Q: The target is a Knr4/Smi1-like domain-containing protein from Pseudoalteromonas.

Target sequence: MNDFQASCKKLNHFLKQTEKVKFESGEEYGFILKKRHTEIEIDNFEKKHQICLPEEYKYFLINVGTSKLYIDEYGLGVELYNLEDLKVFSESVFVNMKSLFPSLLIIGSILGRGDLIGFDLEGNRGSSNFSVFSHEDNPEYWLETNSDWSKFSLWLRKLVESEGEDDLI

Starting binder: MSLIEKVNNPAVKAAISLMTPEEKAALERIVEDESASAEELIEFASRLVAAIAKRNPGVDVRSLYYNLLKLMKRLRRELRKARQ

This is the structural model for those sequences.
């Protein structure tokens, strides 16, 4: 079991808790499961939008599920959206302009700060196609102006290893 | 050296640099107050952001608010560890 899969297993364990999880730091976080997607649902999404989702993201969708993670008492944390909501959400982000969905696939947000997270699926970046997009920037130019790209697996591992404190690339 | 001056995070340091000495002292007091509720910390951060924004037109209010909450949360955590 690699480090990414170990992180997913840890998250899955937290998502089974009905109460906030207390950490040795003294922090307490909520973990709220939304939905575990099936392979059929993922395949249908890929066919409908003519895209190929990153393998690590598909693993996450099946084995962990879309969720709210590391939700503290201030309402900070991370949220990952259901596949069926991604298109509508992207359209709400690109108000009065053409949505970049699905080539820029927004999958979630950093709660409180309002930054969005997602993939550049048009392929020039290989497996390091995941990033955090600043709420300060015009979404139309995120792909041109954003310089920090990483793997989804690495970002998720850092999130888990930092107990929710490191949510940047 | 005060608690807030020991912070290494660049974004948090930038937020600290926008505070007056009186605001820094108030931040330290509420962080050290173990009885302060999340609601009190949120209200303090909101008022501090408003004061900073009034002095600094164009500051990113959302980021400032977020970074101040993260700072307060971190400082309270460090104080809990030091008391053990």
């Amino acid at each position: 079991m690699n480090d990414f899969q170990a992180s997913c297993k840890k998250l899955n364990h937290f998502l089974k808790q009905t109460e906030k999880v207390k950490f040795e730091s003294g922090e307490e976080y909520g973990f709220i499961l939304k939905k575990r997607h099936t392979e059929i649902e993922i395949d249908n999404f890929e066919k409908k939008h003519q895209i190929c989702l990153p393998e690590e993201y598909k693993y996450f969708l099946i084995n962990v599920g879309t969720s709210k993670l590391y939700i503290d008492e201030y309402g900070l944390g991370v949220e990952l959206y259901n596949l069926e909501d991604l298109k509508v959400f992207s359209e709400s982000v690109f108000v009065n302009m053409k949505s970049l969905f699905p080539s820029l696939l927004i999958i979630g947000s950093i709660l409180g700060r309002g930054d969005l997270i997602g993939f550049d699926l048009e392929g020039n970046r290989g497996s390091s196609n995941f990033s955090v997009f600043s709420h300060e920037d015009n979404p139309e130019y995120w792909l041109e102006t954003n310089s920090d790209w990483s793997k989804f697996s690495l970002w998720l591992r850092k999130l888990v290893e930092s107990e929710g404190e490191d949510d940047l690339i | 050296m005060s608690l807030i001056e020991k912070v290494n995070n660049p974004a948090v340091k930038a937020a600290i640099s926008l505070m007056t000495p009186e605001e820094k002292a108030a931040l330290e007091r509420i962080v050290e107050d173990e009885s302060a509720s999340a609601e009190e910390l949120i209200e303090f951060a909101s008022r501090l952001v408003a004061a900073i924004a009034k002095r600094n037109p164009g500051v990113d209010v959302r980021s400032l608010y977020y970074n101040l909450l993260k700072l307060m949360k971190r400082l309270r955590r460090e104080l809990r560890k030091a008391r053990q």

A: Every structure and outcome here comes from a model's prediction of the interface, not from laboratory measurement.

Q: Rate Y to D at binder position 66: is it predicted to help, hurt, or be neutral?

A: It hurts. Y66, on helix 4, lies against the target's L76, I110, G112 and R113, and hydrogen-bonds to R113 and D167. With aspartate, the binder cannot be placed confidently. A short, charged side chain probably suits this partly hydrophobic patch poorly.

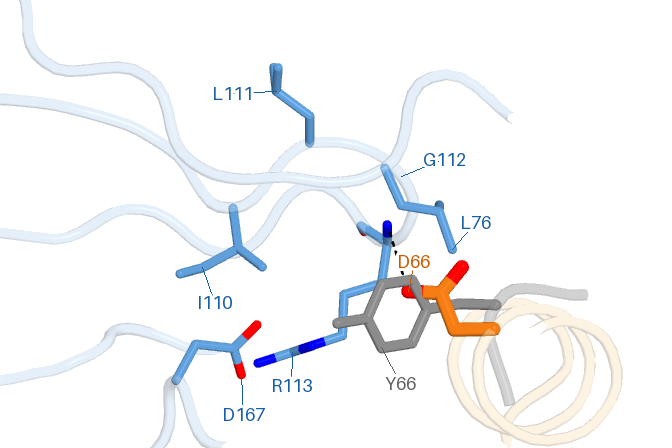
Y to D at position 66 (old side chain gray, new orange), with target residues including L76, I110, R113 and D167 in blue. Each close-up shows one of several predicted models, with close polar atoms joined by dashes; the text goes by what most predictions agree on, which may be fewer bonds.

Q: Does L to R at position 69 make the binder less effective in the predictions?

A: Yes, less effective. L69, also on helix 4, rests against the target's Y74 and L76. Arginine leaves no reliable binding arrangement, plausibly because it pushes a long, charged group between nonpolar surfaces.

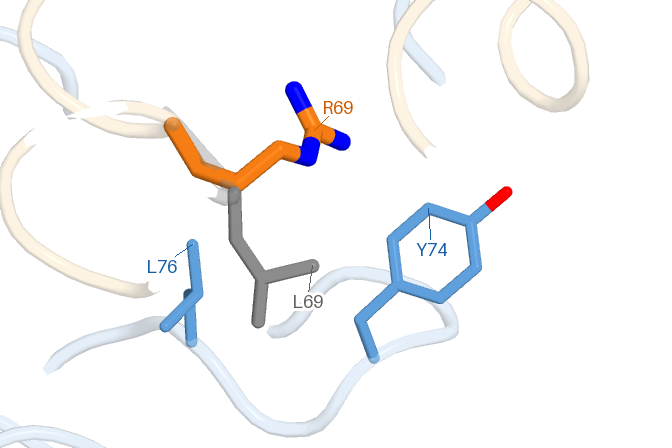
L to R at position 69, beside target Y74 and L76.

Q: Is binding predicted to be better with L to Y there?

A: No, worse. Leucine's fit against target Y74 and L76 again gives way to an uncertain placement. Tyrosine and arginine are both larger and more polar than leucine, suggesting that this spot needs a compact hydrophobic residue.

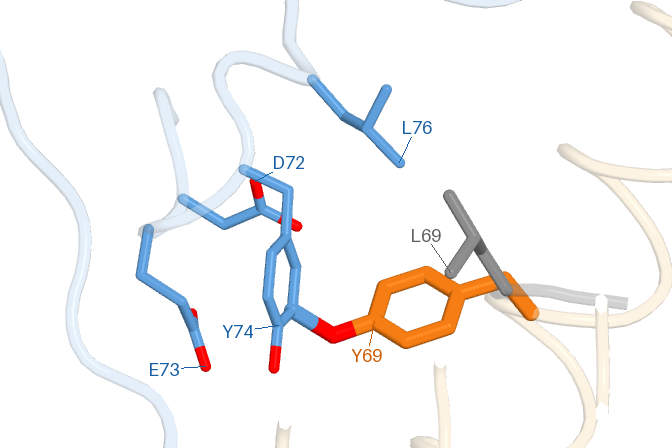
L to Y at position 69, near target D72, E73, Y74 and L76.

Q: How does the model rate L to Q at position 41?

A: It helps, and becomes the baseline. L41, on helix 3, only leans on the target's Y74. Glutamine keeps that contact and adds a hydrogen bond, as its amide suits tyrosine's polar side. That bond may explain the gain, although the binder's K70 and K73 lose polar links to target E165.

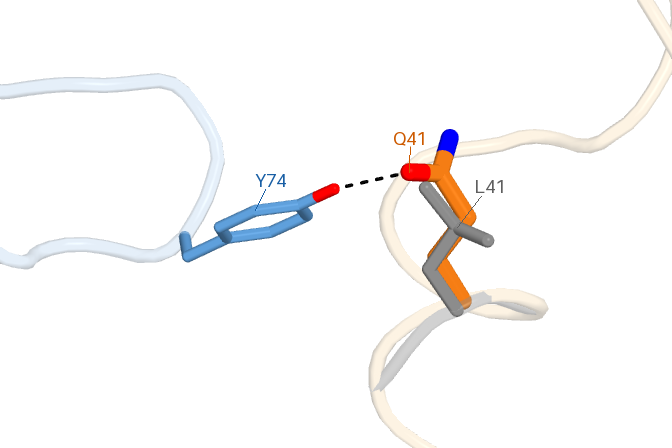
L to Q at position 41, beside target Y74.

Q: On that baseline, does Y to L at position 66 weaken predicted binding?

A: Yes, greatly. Where tyrosine covers the target patch around L76 and I110 and bonds to R113 and D167, leucine yields no dependable placement. Hydrophobicity alone seems insufficient without the broad ring and its hydroxyl.

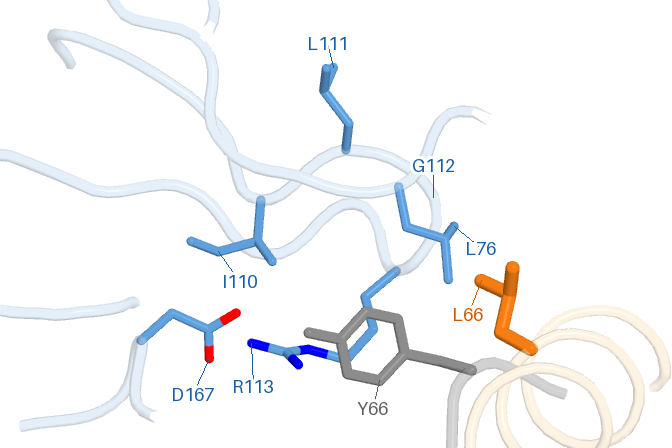
Y to L at position 66, with target L76, I110, R113 and D167.

Q: Does the model favor D to T at position 60?

A: No, it fares about the same, so D60 stays. This loop aspartate hydrogen-bonds to the target's H135 but sits near the like-charged E136. Threonine removes that repulsion, touches both residues and bonds to E136 instead. Elsewhere, binder S63 gains a bond to E136 while Y66 loses its bond to target R113, so the changes may cancel.

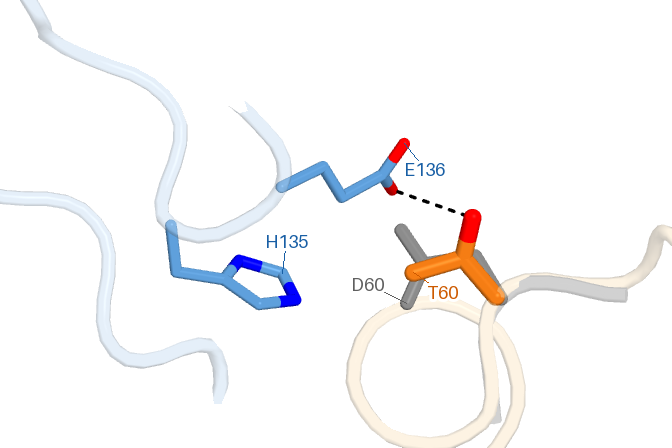
D to T at position 60, beside target H135 and E136.

Q: Is R to W at position 76 expected to help, hurt, or be neutral?

A: It hurts. The binder's R76, on helix 4, only grazes target Y74, and tryptophan merely brushes target G26. Elsewhere, binder Y66 loses contact with I110, and K73 its bond to Y29. These slight local contacts explain little, though giving up positive charge near an acidic surface may matter.

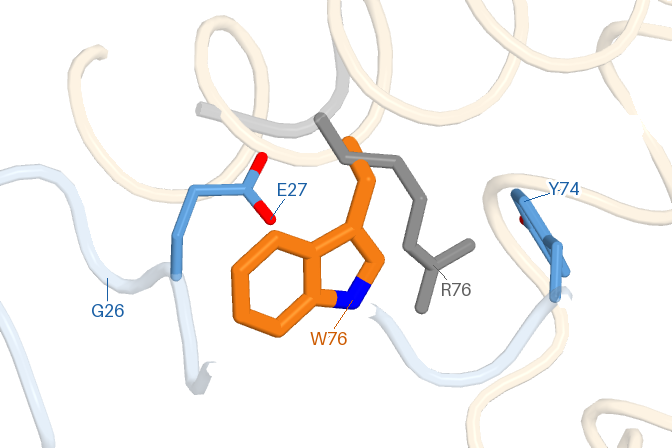
R to W at position 76, near target G26, E27 and Y74.

Q: Does R to D at position 80 make the modelled binder less effective?

A: No, about equally effective, and R80 stays. Near the end of helix 4, it forms a salt bridge with target E27, bonds to the backbone of S25 and touches G26. Aspartate holds none of these contacts, which suggests that they are dispensable.

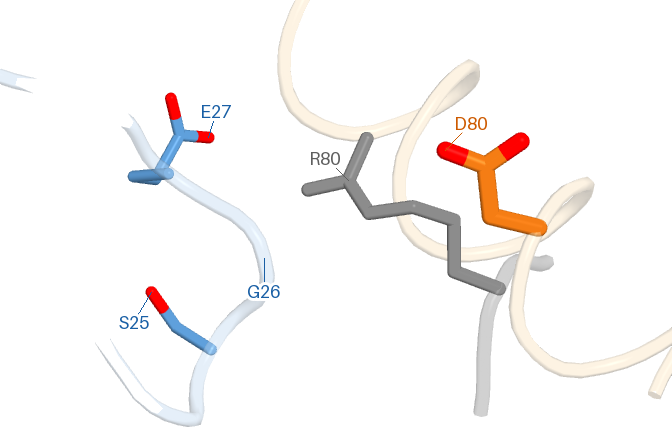
R to D at position 80, near target S25, G26 and E27.

Q: Is predicted binding better with A to S at position 38?

A: No, about the same, so alanine remains. A38, on helix 3, nestles against the target's E73 and Y74. Serine retains only the Y74 contact, while binder K73 regains a salt bridge with target E165. Another small residue appears tolerable.

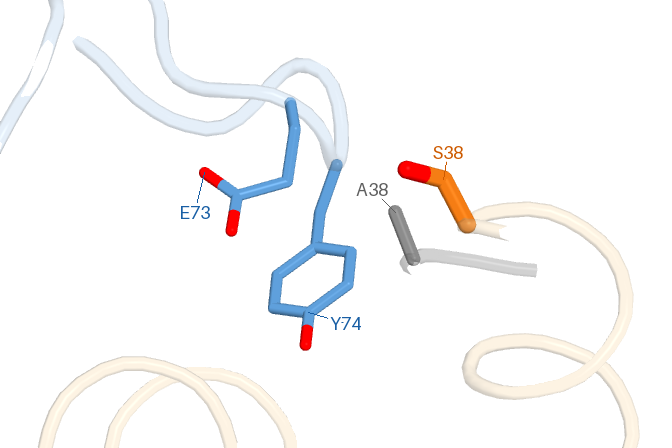
A to S at position 38, beside target E73 and Y74.

Q: And how does the model rate A to Q at that position?

A: It hurts. Glutamine keeps both of alanine's contacts and adds a hydrogen bond to the backbone of target E73. However, binder K70 comes off target L76, and K73 loses its bond to Y29. Since serine is tolerated, the extra bulk may be disturbing the wider fit.

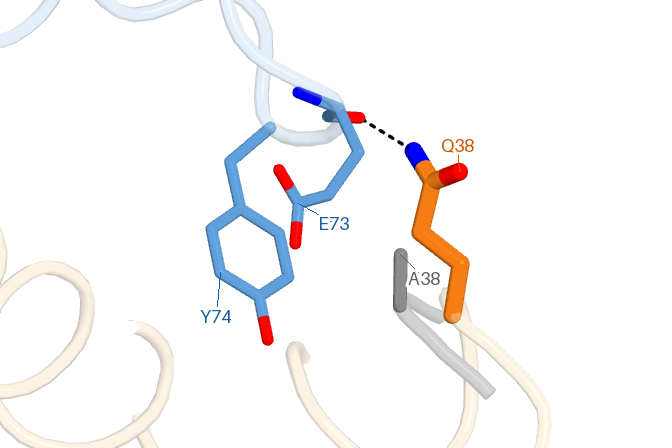
A to Q at position 38, beside target E73 and Y74.

Q: Does V to Y at position 12 reduce predicted binding?

A: No, it improves greatly, and Y12 joins Q41 in the baseline. Valine, on helix 1, has no lasting contact with the target, whereas tyrosine reaches far enough to hydrogen-bond to E165. Binder K70 also settles against E165 and bonds to its backbone, and S63 bonds to target R113. Y66 gives up its bond to R113, and K73 its bond to Y29. Anchoring the target's E165 loop probably outweighs these losses.

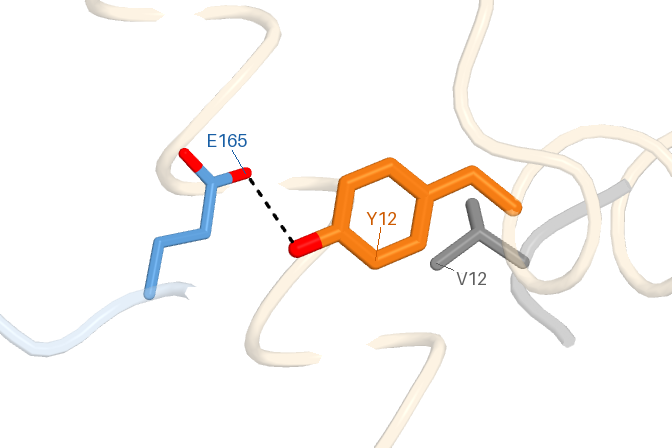
V to Y at position 12, beside target E165.

Q: Does the binder fare better in the model with L to A at position 79?

A: No, worse. Neither residue at this helix 4 position holds a target contact. In this baseline, binder R76 has a salt bridge with target E27 and a hydrogen bond to target Y74, and both disappear with alanine. Leucine may support the helix's position, though the contacts do not establish that.

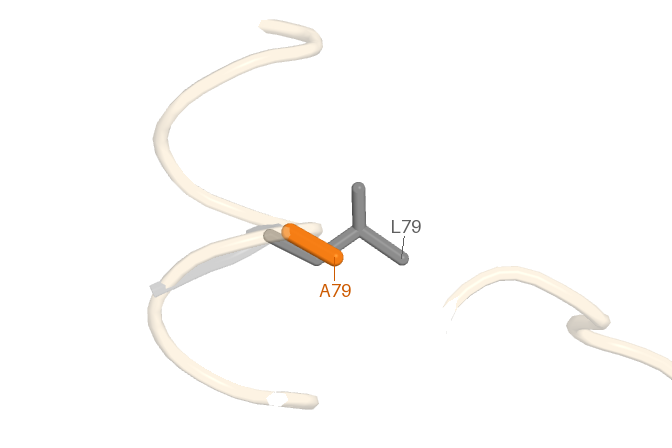
L to A at position 79, with no target residue close enough to show.

Q: Rate R to L at binder position 74: is it predicted to help, hurt, or be neutral?

A: It hurts. R74, on helix 4, forms a salt bridge with target E165, while leucine makes no stable contact. The bonds from binder Y12 and K70 to E165 also vanish, as does S63's bond to R113, despite new contacts with target H135. The positive charge seems to help hold E165 in place.

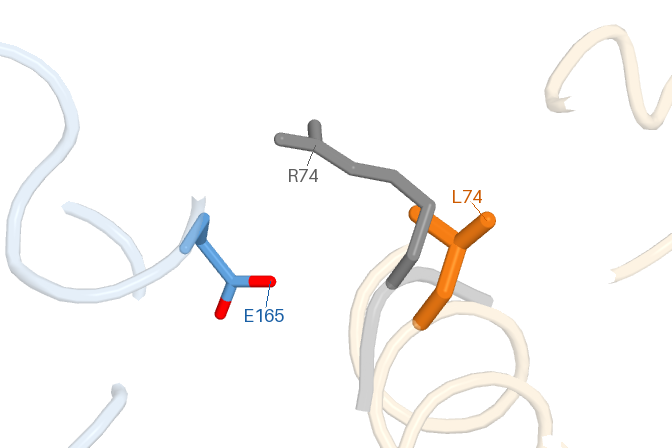
R to L at position 74, near target E165.

Q: Does S to A at position 17 lower the binder's predicted effectiveness?

A: No, it is about equal, and serine stays. Neither small side chain engages the target from this part of helix 1. Binder D60 picks up a contact with target H135, apparently to little effect.

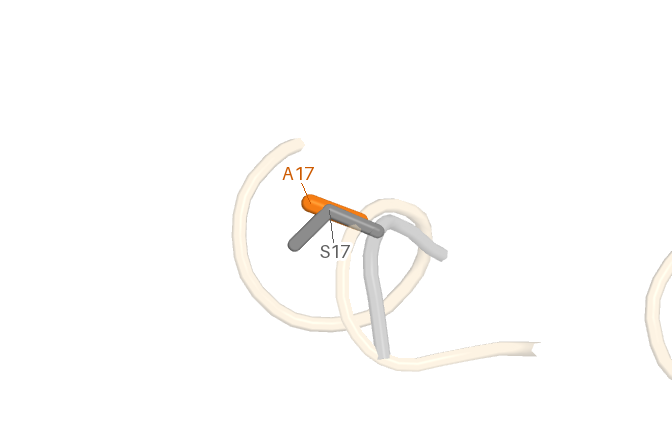
S to A at position 17, with no target residue close enough to show.

Q: Is binding expected to improve with R to Y at binder position 74?

A: No, it worsens. Like leucine, tyrosine loses the salt bridge and finds no lasting contact. Binder Y12 again releases target E165, and S63 releases R113, although K70 gains a salt bridge with E165. Both uncharged replacements point to a need for positive charge here.

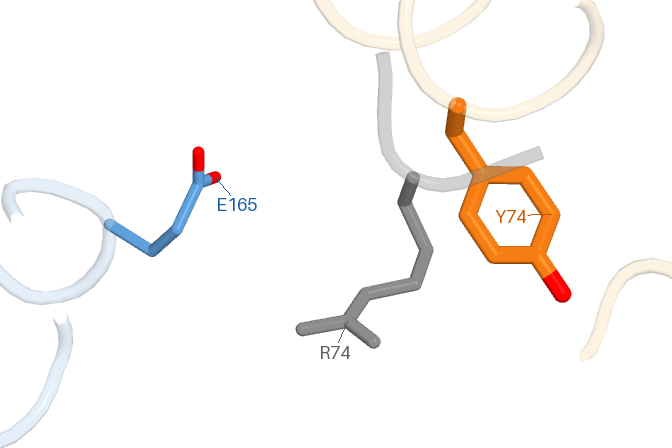
R to Y at binder position 74, near target E165.

Q: How does the model rate Y to I at position 66?

A: It hurts badly. Isoleucine still touches the target's L76, G112 and R113, but loses tyrosine's contact with I110 and its hydrogen bond to D167. Binder S63 and K70 also shed contacts. Together with aspartate and leucine, this suggests that the site needs tyrosine's reach, ring and hydroxyl, though their contributions cannot be separated.

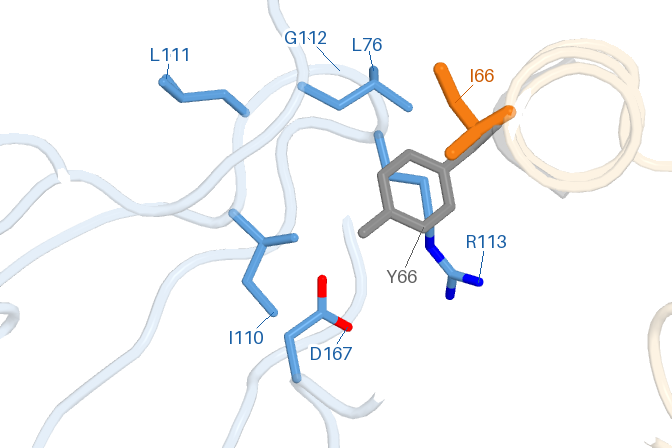
Y to I at position 66, with target L76, I110, R113 and D167.

Q: Which design is best overall?

A: The one carrying L to Q at position 41 and V to Y at position 12. Its predicted binding is far better than the starting design's, and its modelled interface is confident.

Final binder: MSLIEKVNNPAYKAAISLMTPEEKAALERIVEDESASAEEQIEFASRLVAAIAKRNPGVDVRSLYYNLLKLMKRLRRELRKARQ

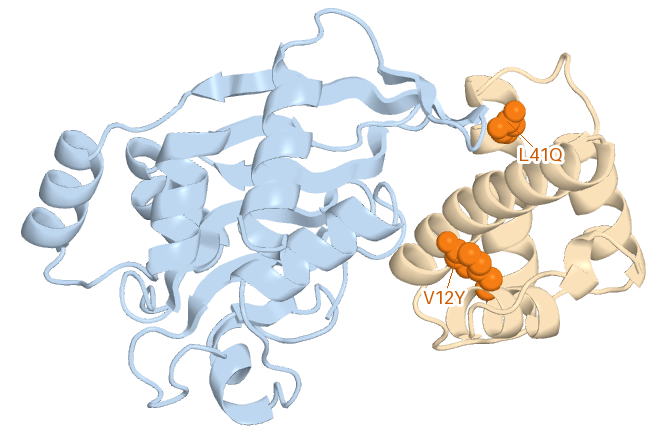
The final complex, with the target pale blue, the binder pale orange and the substituted side chains as orange spheres.

Q: What does this target want from a binder?

A: The predictions favor a hydrophobic center with polar partners around it. Binder helix 4 carries most of the interface, with tyrosine at 66 spanning the target's L76, I110, G112 and R113, and leucine at 69 against target Y74 and L76. On helix 3, they favor a small residue at 38 and glutamine at 41, which join I42 around target Y74.

The target's acidic residues appear to want hydrogen-bond donors and positive charges. Binder Y12, K70 and R74 gather around target E165, while binder K73 and R76 pair with target E27 and E73. Leucine at 79 is worth keeping despite lacking direct contact, and positions 17, 60 and 80 tolerate the substitutions tried.

The predictions argue against smaller, nonaromatic residues at 66, larger polar ones at 69, extra bulk at 38, and uncharged replacements for the arginines at 74 and 76. They favor a new hydrogen bond only when the rest of the interface can accommodate it.